Mutating an antibody Fv against beta-hydroxyacyl-ACP dehydratase

The target is beta-hydroxyacyl-ACP dehydratase from Candidatus Buchananbacteria: MPRRTTLDSINESLAEIVPHGSLRFVEEIRNFDLKKRTLKATLKVTKKHCDGHYPGQPIFPGLLSAEALVQAGSVLLYLLKPARYRRKSPVLVTMNGLQFKEAMRPGDLLWLEVKLTRLRWSSAQFMGRIYIYRERKIGREAVSDADRLTAAIIESWSISFLTKTDPKREN

The starting Fv, with heavy (HC) and light (LC) chains each numbered sequentially: VH: QVQLVQSGAEVKKPGASVKVSCKASGYVNPFQEINWVRQAPGQGLEWIGWIRLKLPGAKYNEKFKGRVTMTRDTSISTAYMELSRLRSDDTAVYYCATAEHFMGEIDFYWGQGTLVTVSS VL: DIQMTQSPSSLSASVGDRVTITCKASQNVNKYLAWFQQKPGKAPKALIYSATNRQSGVPSRFSGSGSGTDFTLTISSLQPEDFATYYCQQSRSKQWTFGQGTKLEIK

This is the structural model for those sequences.
């Protein structure tokens, strides 16, 4: 029986790992390294992401891009601690040093880079950056890693682990 | 991590063509370029061009335009560089190389090199 | 096109010496400058990226400085294993342009 890669398996399960419905912004996990505690993911910005923000000038809301990084961090946490992740919900507690450096528009491919910097029994801390790969005015040959733009920086964010409630008892 | 493994050494006669392969493993960024660089005996490094493995895109050094064709096979993550109308001064080691970016850090990966000897 | 000029073309020095190699770009390349070491028969090895940042695993005696058009690689205390040829490389123009190289010989 052919074996699927771990990366393929994670991408097929993203809706379960990040159960946010229409608010899930992490679309594809591109790479991860469990020893370095790093992960790369992508999000393609669409006009729908920018609905109402702003008419005639669609711009992806910066705070939603920060949410995309947080979601990418949750996937990394799932990969590192799957049993804990199944039993507990990560809840955002702090976010420090958030900077938006470029407007994100429909057609932009956002590269989400996250690193887990500290892991405790009850909490975890991350850092992250968002890059844009965008065609420049000088032609299509110019879209490369060297041409990527820094769109956002989060110096750190932390989560706390909250024990999941029993669904049958919540009503 | 990225690893680049190249095809073996080749001996060619003037006027022939050579096609060198570069197989990439661990490659994830679709915009990442595979660069081709050559080095003649006792000489410096000379950039030939780059090609992407997963998305369209290539750029050629004007010096080689018309004699170099870069291609790829995305199903096996392999880039190719073909040099035609070979001359004796095309004798060189041909390298593939790439740069990987992460949060402002850059890691460079080089293939082991492929010696192409052009002799009559 | 951007040209990269290294100085000197060759250099002889003794173990323990401080060695300085310079690289000049014909146009502003900002920080898009790397330094490579190459030993005979081997692929180049990156020492410095983004003009000043040392690659992981590279000894602290190697340092890079400069921005824009003028760049310097410094080896603070030359070791026997540092015998090699050194290249600067710009990448700002979306192509790689190498300097002509500096051959470092140990006396």

All structures and outcomes here are computed predictions, and none has been measured in an experiment.

1. The first candidate carries HC Leu55Lys in CDR-H2, where the leucine makes no lasting contact with the target. Predicted affinity rises over the starting design, and this becomes the running best. The lysine finds no partner either, but the Fv shifts, bringing HC Asn29 against target Tyr133 and HC Phe31 against target Arg134 and Glu135. The benefit is probably indirect.

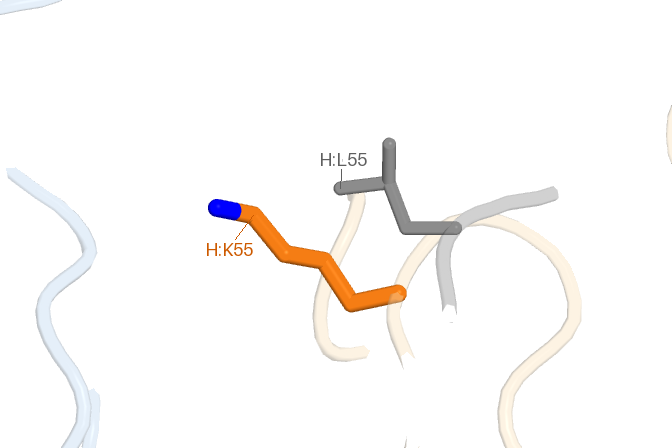
HC Leu55Lys, with the old side chain gray and the new one orange; target residues, blue in close-ups, are too distant to appear here. The close-ups each come from a single predicted structure, whose polar contacts are dashed; the discussion ignores those that don't recur across predictions.

2. LC Ser56Met replaces a CDR-L2 serine that has no stable partner on the target. Predicted binding is essentially unchanged, so the serine stays. The methionine reaches target Lys36, but leaning on a flexible loop lysine apparently adds little.

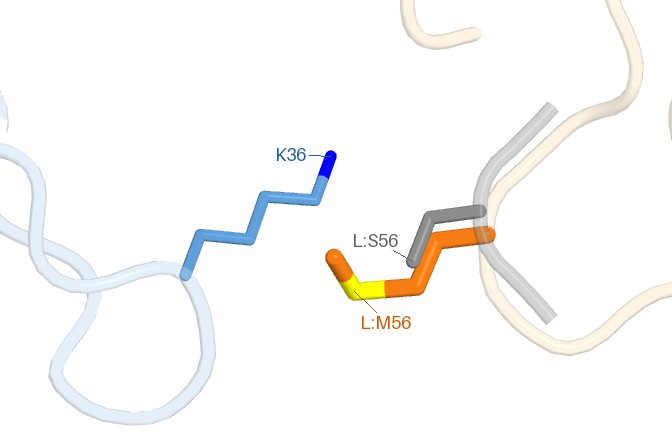
LC Ser56Met beside target Lys36.

3. HC Glu33His changes a CDR-H1 glutamate that lies near another negative charge, target Asp147. The modelled interface improves, and His33 joins Lys55 in the running best. The histidine hydrogen-bonds to target Asp145. As the pose adjusts, HC Trp50 settles against that aspartate, HC Phe31 meets target Ala146, and HC Asn29 hydrogen-bonds to target Tyr133. Trading repulsion for a hydrogen bond probably outweighs the losses: the HC Arg52 salt bridge to target Asp147, and the HC Phe31 contacts with target Arg134 and Asp147.

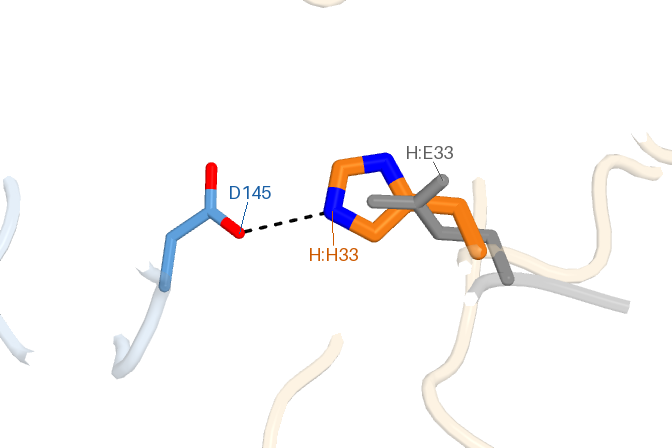
HC Glu33His with target Asp145.

4. This candidate pairs HC Asn29Ser in CDR-H1 with HC Gly57Met in CDR-H2. The asparagine rests on target Trp111 and Tyr133, hydrogen-bonding to the latter, while the glycine only grazes target Ser144. Predicted affinity falls, and neither mutation is kept. The serine bonds to target Asp145 and the methionine touches target Ala142, but the Fv moves, separating HC His33 and Trp50 from target Asp145 and HC Phe31 from target Ala146. That disruption may be the cost, though it cannot be assigned to either mutation alone.

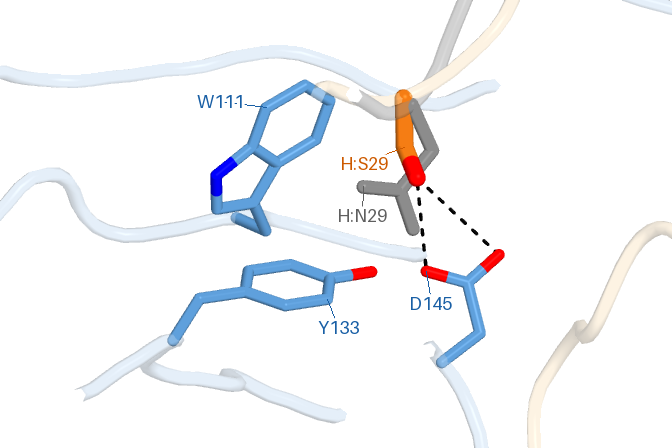
HC Asn29Ser with target Trp111, Tyr133 and Asp145.

5. In CDR-H3, HC His101Arg replaces a histidine that lies against target Arg148 and makes a backbone hydrogen bond to target Lys40. The mutation is expected to reduce affinity, and the running best stands. The arginine keeps the backbone bond and reaches target Asp145, but puts a positive charge beside target Arg148. HC His33 and Trp50 again lose Asp145, suggesting both repulsion and competition for the aspartate.

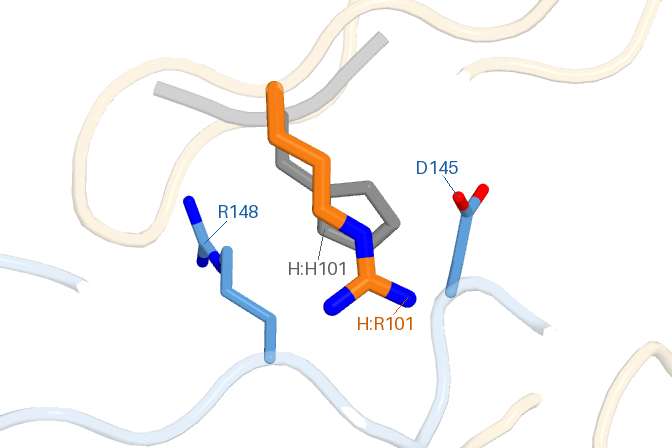
HC His101Arg with target Asp145 and Arg148.

6. HC Val28Phe enlarges a CDR-H1 residue that lightly brushes target Arg30, Asn31 and Trp111. Predicted affinity decreases sharply, so the valine remains. The phenylalanine finds no steady contact; instead, neighbouring HC Tyr27 lies against target Arg30 and Trp111, and the shifted Fv loses the same contacts at target Asp145 and Ala146 as candidate 4. The ring may be too bulky for this edge of the interface.

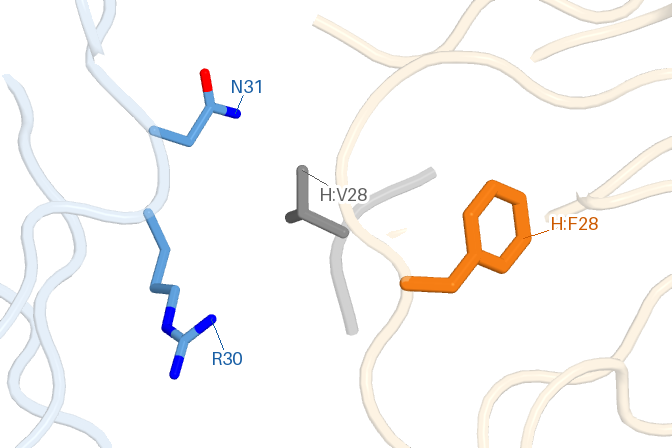
HC Val28Phe near target Arg30 and Asn31.

7. HC Asn29Lys comes together with HC Arg52Thr. The asparagine sits on target Trp111 and Tyr133, and the CDR-H2 arginine forms a salt bridge with target Glu135. The modelled interface deteriorates badly, and the pair is dropped. The lysine pairs with target Glu113 but lies close to positively charged target Lys40 and Arg148, while the threonine holds on to nothing. Charge crowding and the missing Glu135 bridge could both contribute.

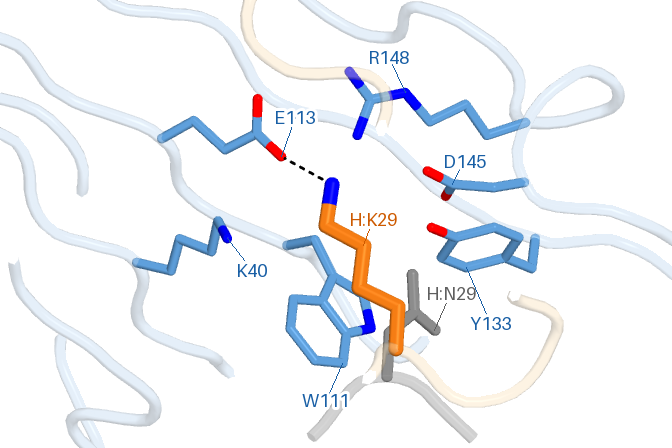
HC Asn29Lys among target Lys40, Trp111, Glu113, Tyr133, Asp145 and Arg148.

8. The next candidate combines HC His33Arg with HC Ala58Thr. The histidine hydrogen-bonds to target Asp145, and the CDR-H2 alanine just reaches target Val143. Predicted binding is greatly reduced, leaving the running best as it was. The arginine bonds to target Asp147 and the backbone of target Ser144, whereas the threonine has no lasting contact. Meanwhile HC Arg52 loses target Glu135, and HC Trp50 loses target Asp145. The longer side chain plausibly gains its salt bridge at its neighbours' expense, although the threonine may share the blame.

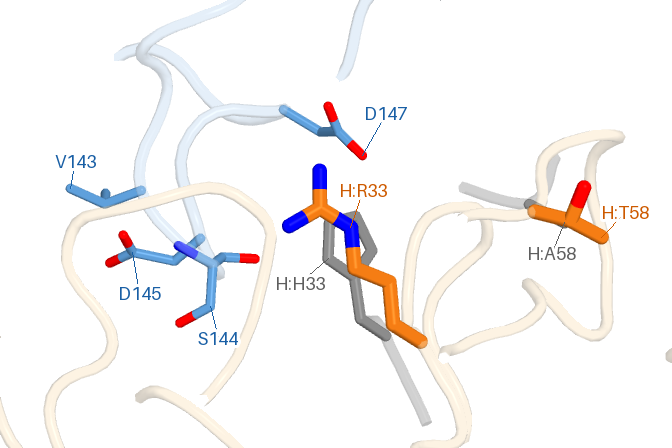
HC His33Arg and Ala58Thr with target Val143, Ser144, Asp145 and Asp147.

9. HC Arg52Asn alters only the arginine that bridges to target Glu135. Predicted affinity falls steeply, and the arginine is retained. The asparagine makes no stable contact, and in the altered pose HC Phe31 leaves target Glu135 and Ala146 while HC His33 loses target Asp145. Arginine's reach and charge seem to steady this whole region, which also fits the threonine in candidate 7.

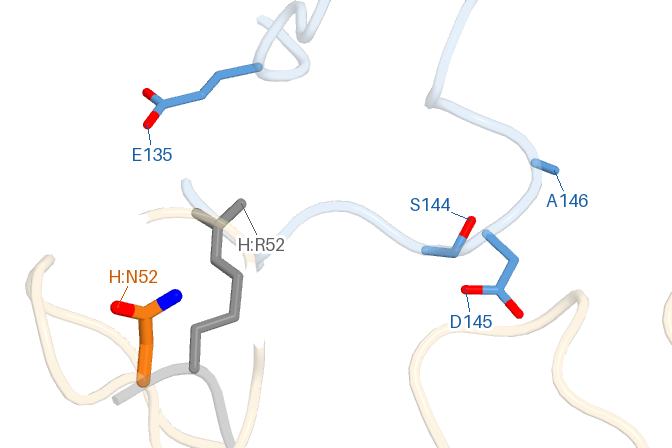
HC Arg52Asn with target Glu135, Ser144, Asp145 and Ala146.

10. HC His101Tyr and HC Phe102Tyr change adjacent CDR-H3 residues. The histidine contacts target Lys40 and Arg148, and the phenylalanine lies across target Thr38, Lys40 and Glu113. The modelled interface deteriorates severely, and neither tyrosine is carried forward. The Fv cannot be placed reliably on the target, so there are no contacts to explain the result.

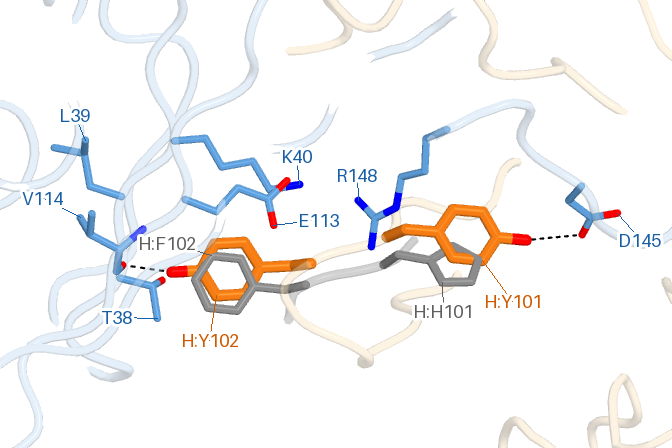
HC His101Tyr and Phe102Tyr with target Thr38, Leu39, Lys40, Glu113, Val114, Asp145 and Arg148.

11. This candidate introduces HC Asn29Asp and HC Gly104Asp. The asparagine contacts target Trp111 and Tyr133, while the CDR-H3 glycine skims target Tyr131. Predicted affinity increases, and both mutations enter the running best. The aspartates make only glancing contacts, HC Asp29 with target Lys40 and Tyr133, and HC Asp104 with target Arg129 and Tyr131. Elsewhere, HC Phe102 and Glu105 engage target Lys115, through packing and a salt bridge respectively, and HC Met103 gains a backbone hydrogen bond to target Arg148. Negative charge probably suits these basic surroundings and helps seat CDR-H3, but neither mutation can be credited alone.

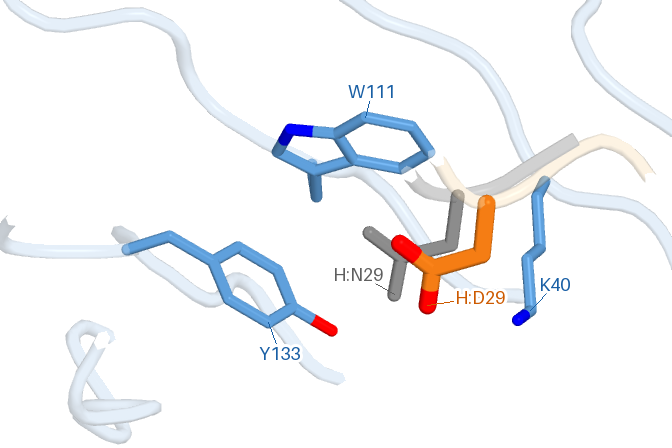
HC Asn29Asp with target Lys40, Trp111 and Tyr133.

12. HC Phe102Ile replaces the ring that now spans target Thr38, Lys40, Glu113, Val114 and Lys115. This is expected to reduce affinity substantially, and the phenylalanine stays. Isoleucine keeps only target Thr38 and Lys40, and a new salt bridge from HC Asp104 to target Arg129 does not compensate. A broad, flat ring can apparently cover two target strands where the smaller, branched side chain covers one.

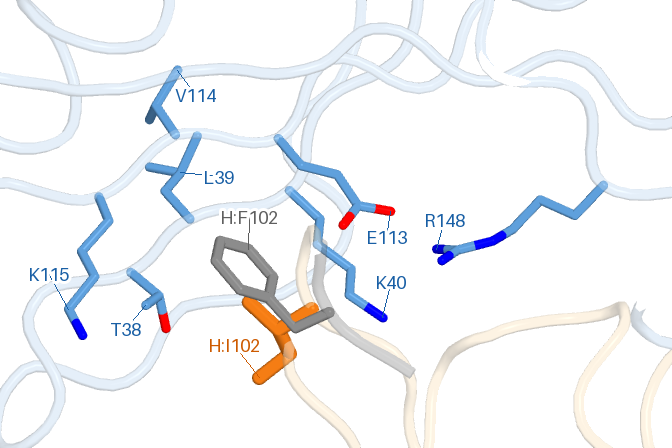
HC Phe102Ile with target Thr38, Leu39, Lys40, Glu113, Val114, Lys115 and Arg148.

13. HC His101Tyr is now paired with LC Lys94Arg in CDR-L3. The histidine makes its backbone bond to target Lys40. The lysine, though near target Arg136, bridges target Asp145 and Asp147 and bonds to the backbone of target Ala146. Predicted binding is reduced, and both mutations are set aside. The tyrosine keeps the backbone bond and adds a hydrogen bond to target Asp145, but the arginine retains only the Asp147 bridge, and HC Phe102 slips off target Lys115. Lysine's compact charged tip may fit between the aspartates better, though the two effects are not separated.

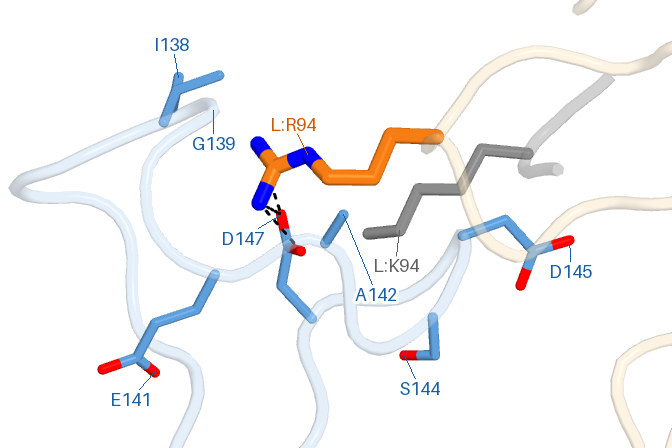
LC Lys94Arg with nearby target residues, including Ser144, Asp145 and Asp147.

14. HC Phe31Val changes the CDR-H1 residue lying against target Trp111, Tyr133, Glu135 and Ala146. Predicted affinity decreases markedly, and the running best is unchanged. Valine reaches only target Tyr133, the pose moves, and LC Lys94 loses its bond to the target Ala146 backbone. The smaller side chain probably cannot fill the space the ring occupies.

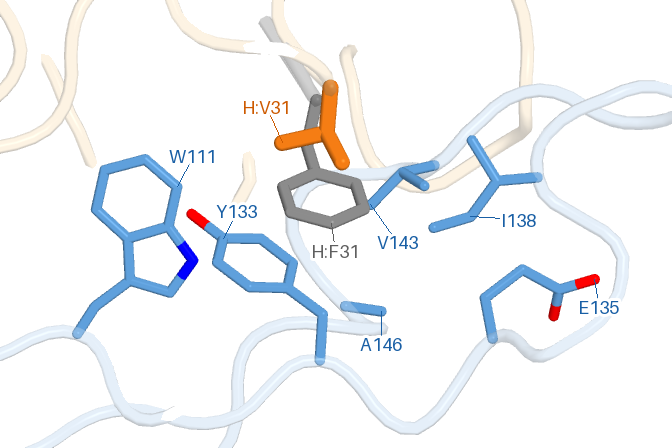
HC Phe31Val with target Trp111, Tyr133, Glu135, Ile138, Val143 and Ala146.

The best design overall is candidate 11, which carries HC Asn29Asp, Glu33His, Leu55Lys and Gly104Asp. Its interface is modelled with confidence, and its predicted binding is greatly improved over the start.

Its sequence is: VH: QVQLVQSGAEVKKPGASVKVSCKASGYVDPFQHINWVRQAPGQGLEWIGWIRLKKPGAKYNEKFKGRVTMTRDTSISTAYMELSRLRSDDTAVYYCATAEHFMDEIDFYWGQGTLVTVSS VL: DIQMTQSPSSLSASVGDRVTITCKASQNVNKYLAWFQQKPGKAPKALIYSATNRQSGVPSRFSGSGSGTDFTLTISSLQPEDFATYYCQQSRSKQWTFGQGTKLEIK

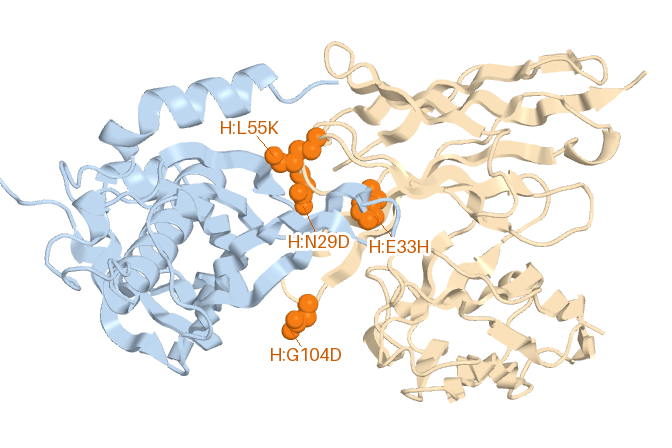
The final complex, with the target pale blue, the Fv pale orange and the mutated side chains as orange spheres.

Against this target, the predictions favor large hydrophobic side chains laid across the strands. HC Phe31 covers the patch around target Trp111 and Tyr133, and HC Phe102 spans the strands bearing target Lys40 and Glu113. HC Met103, never varied, packs alongside and adds backbone hydrogen bonds. The acidic patch is best served by HC Arg52 at target Glu135, HC His33 and Trp50 at target Asp145, and LC Lys94 between target Asp145 and Asp147. Near the target's basic residues, the predictions favor aspartates at HC 29 and 104, tested only as a pair, while HC Lys55 appears to help indirectly.

They disfavor smaller aliphatic residues at HC 31 or 102, a short neutral residue at HC 52, a bulky ring at HC 28, and like charges facing each other, as with glutamate at HC 33 or arginine at HC 101. A new contact is seldom predicted to pay off if it pulls the Fv out of its existing hold on target Asp145 and Ala146.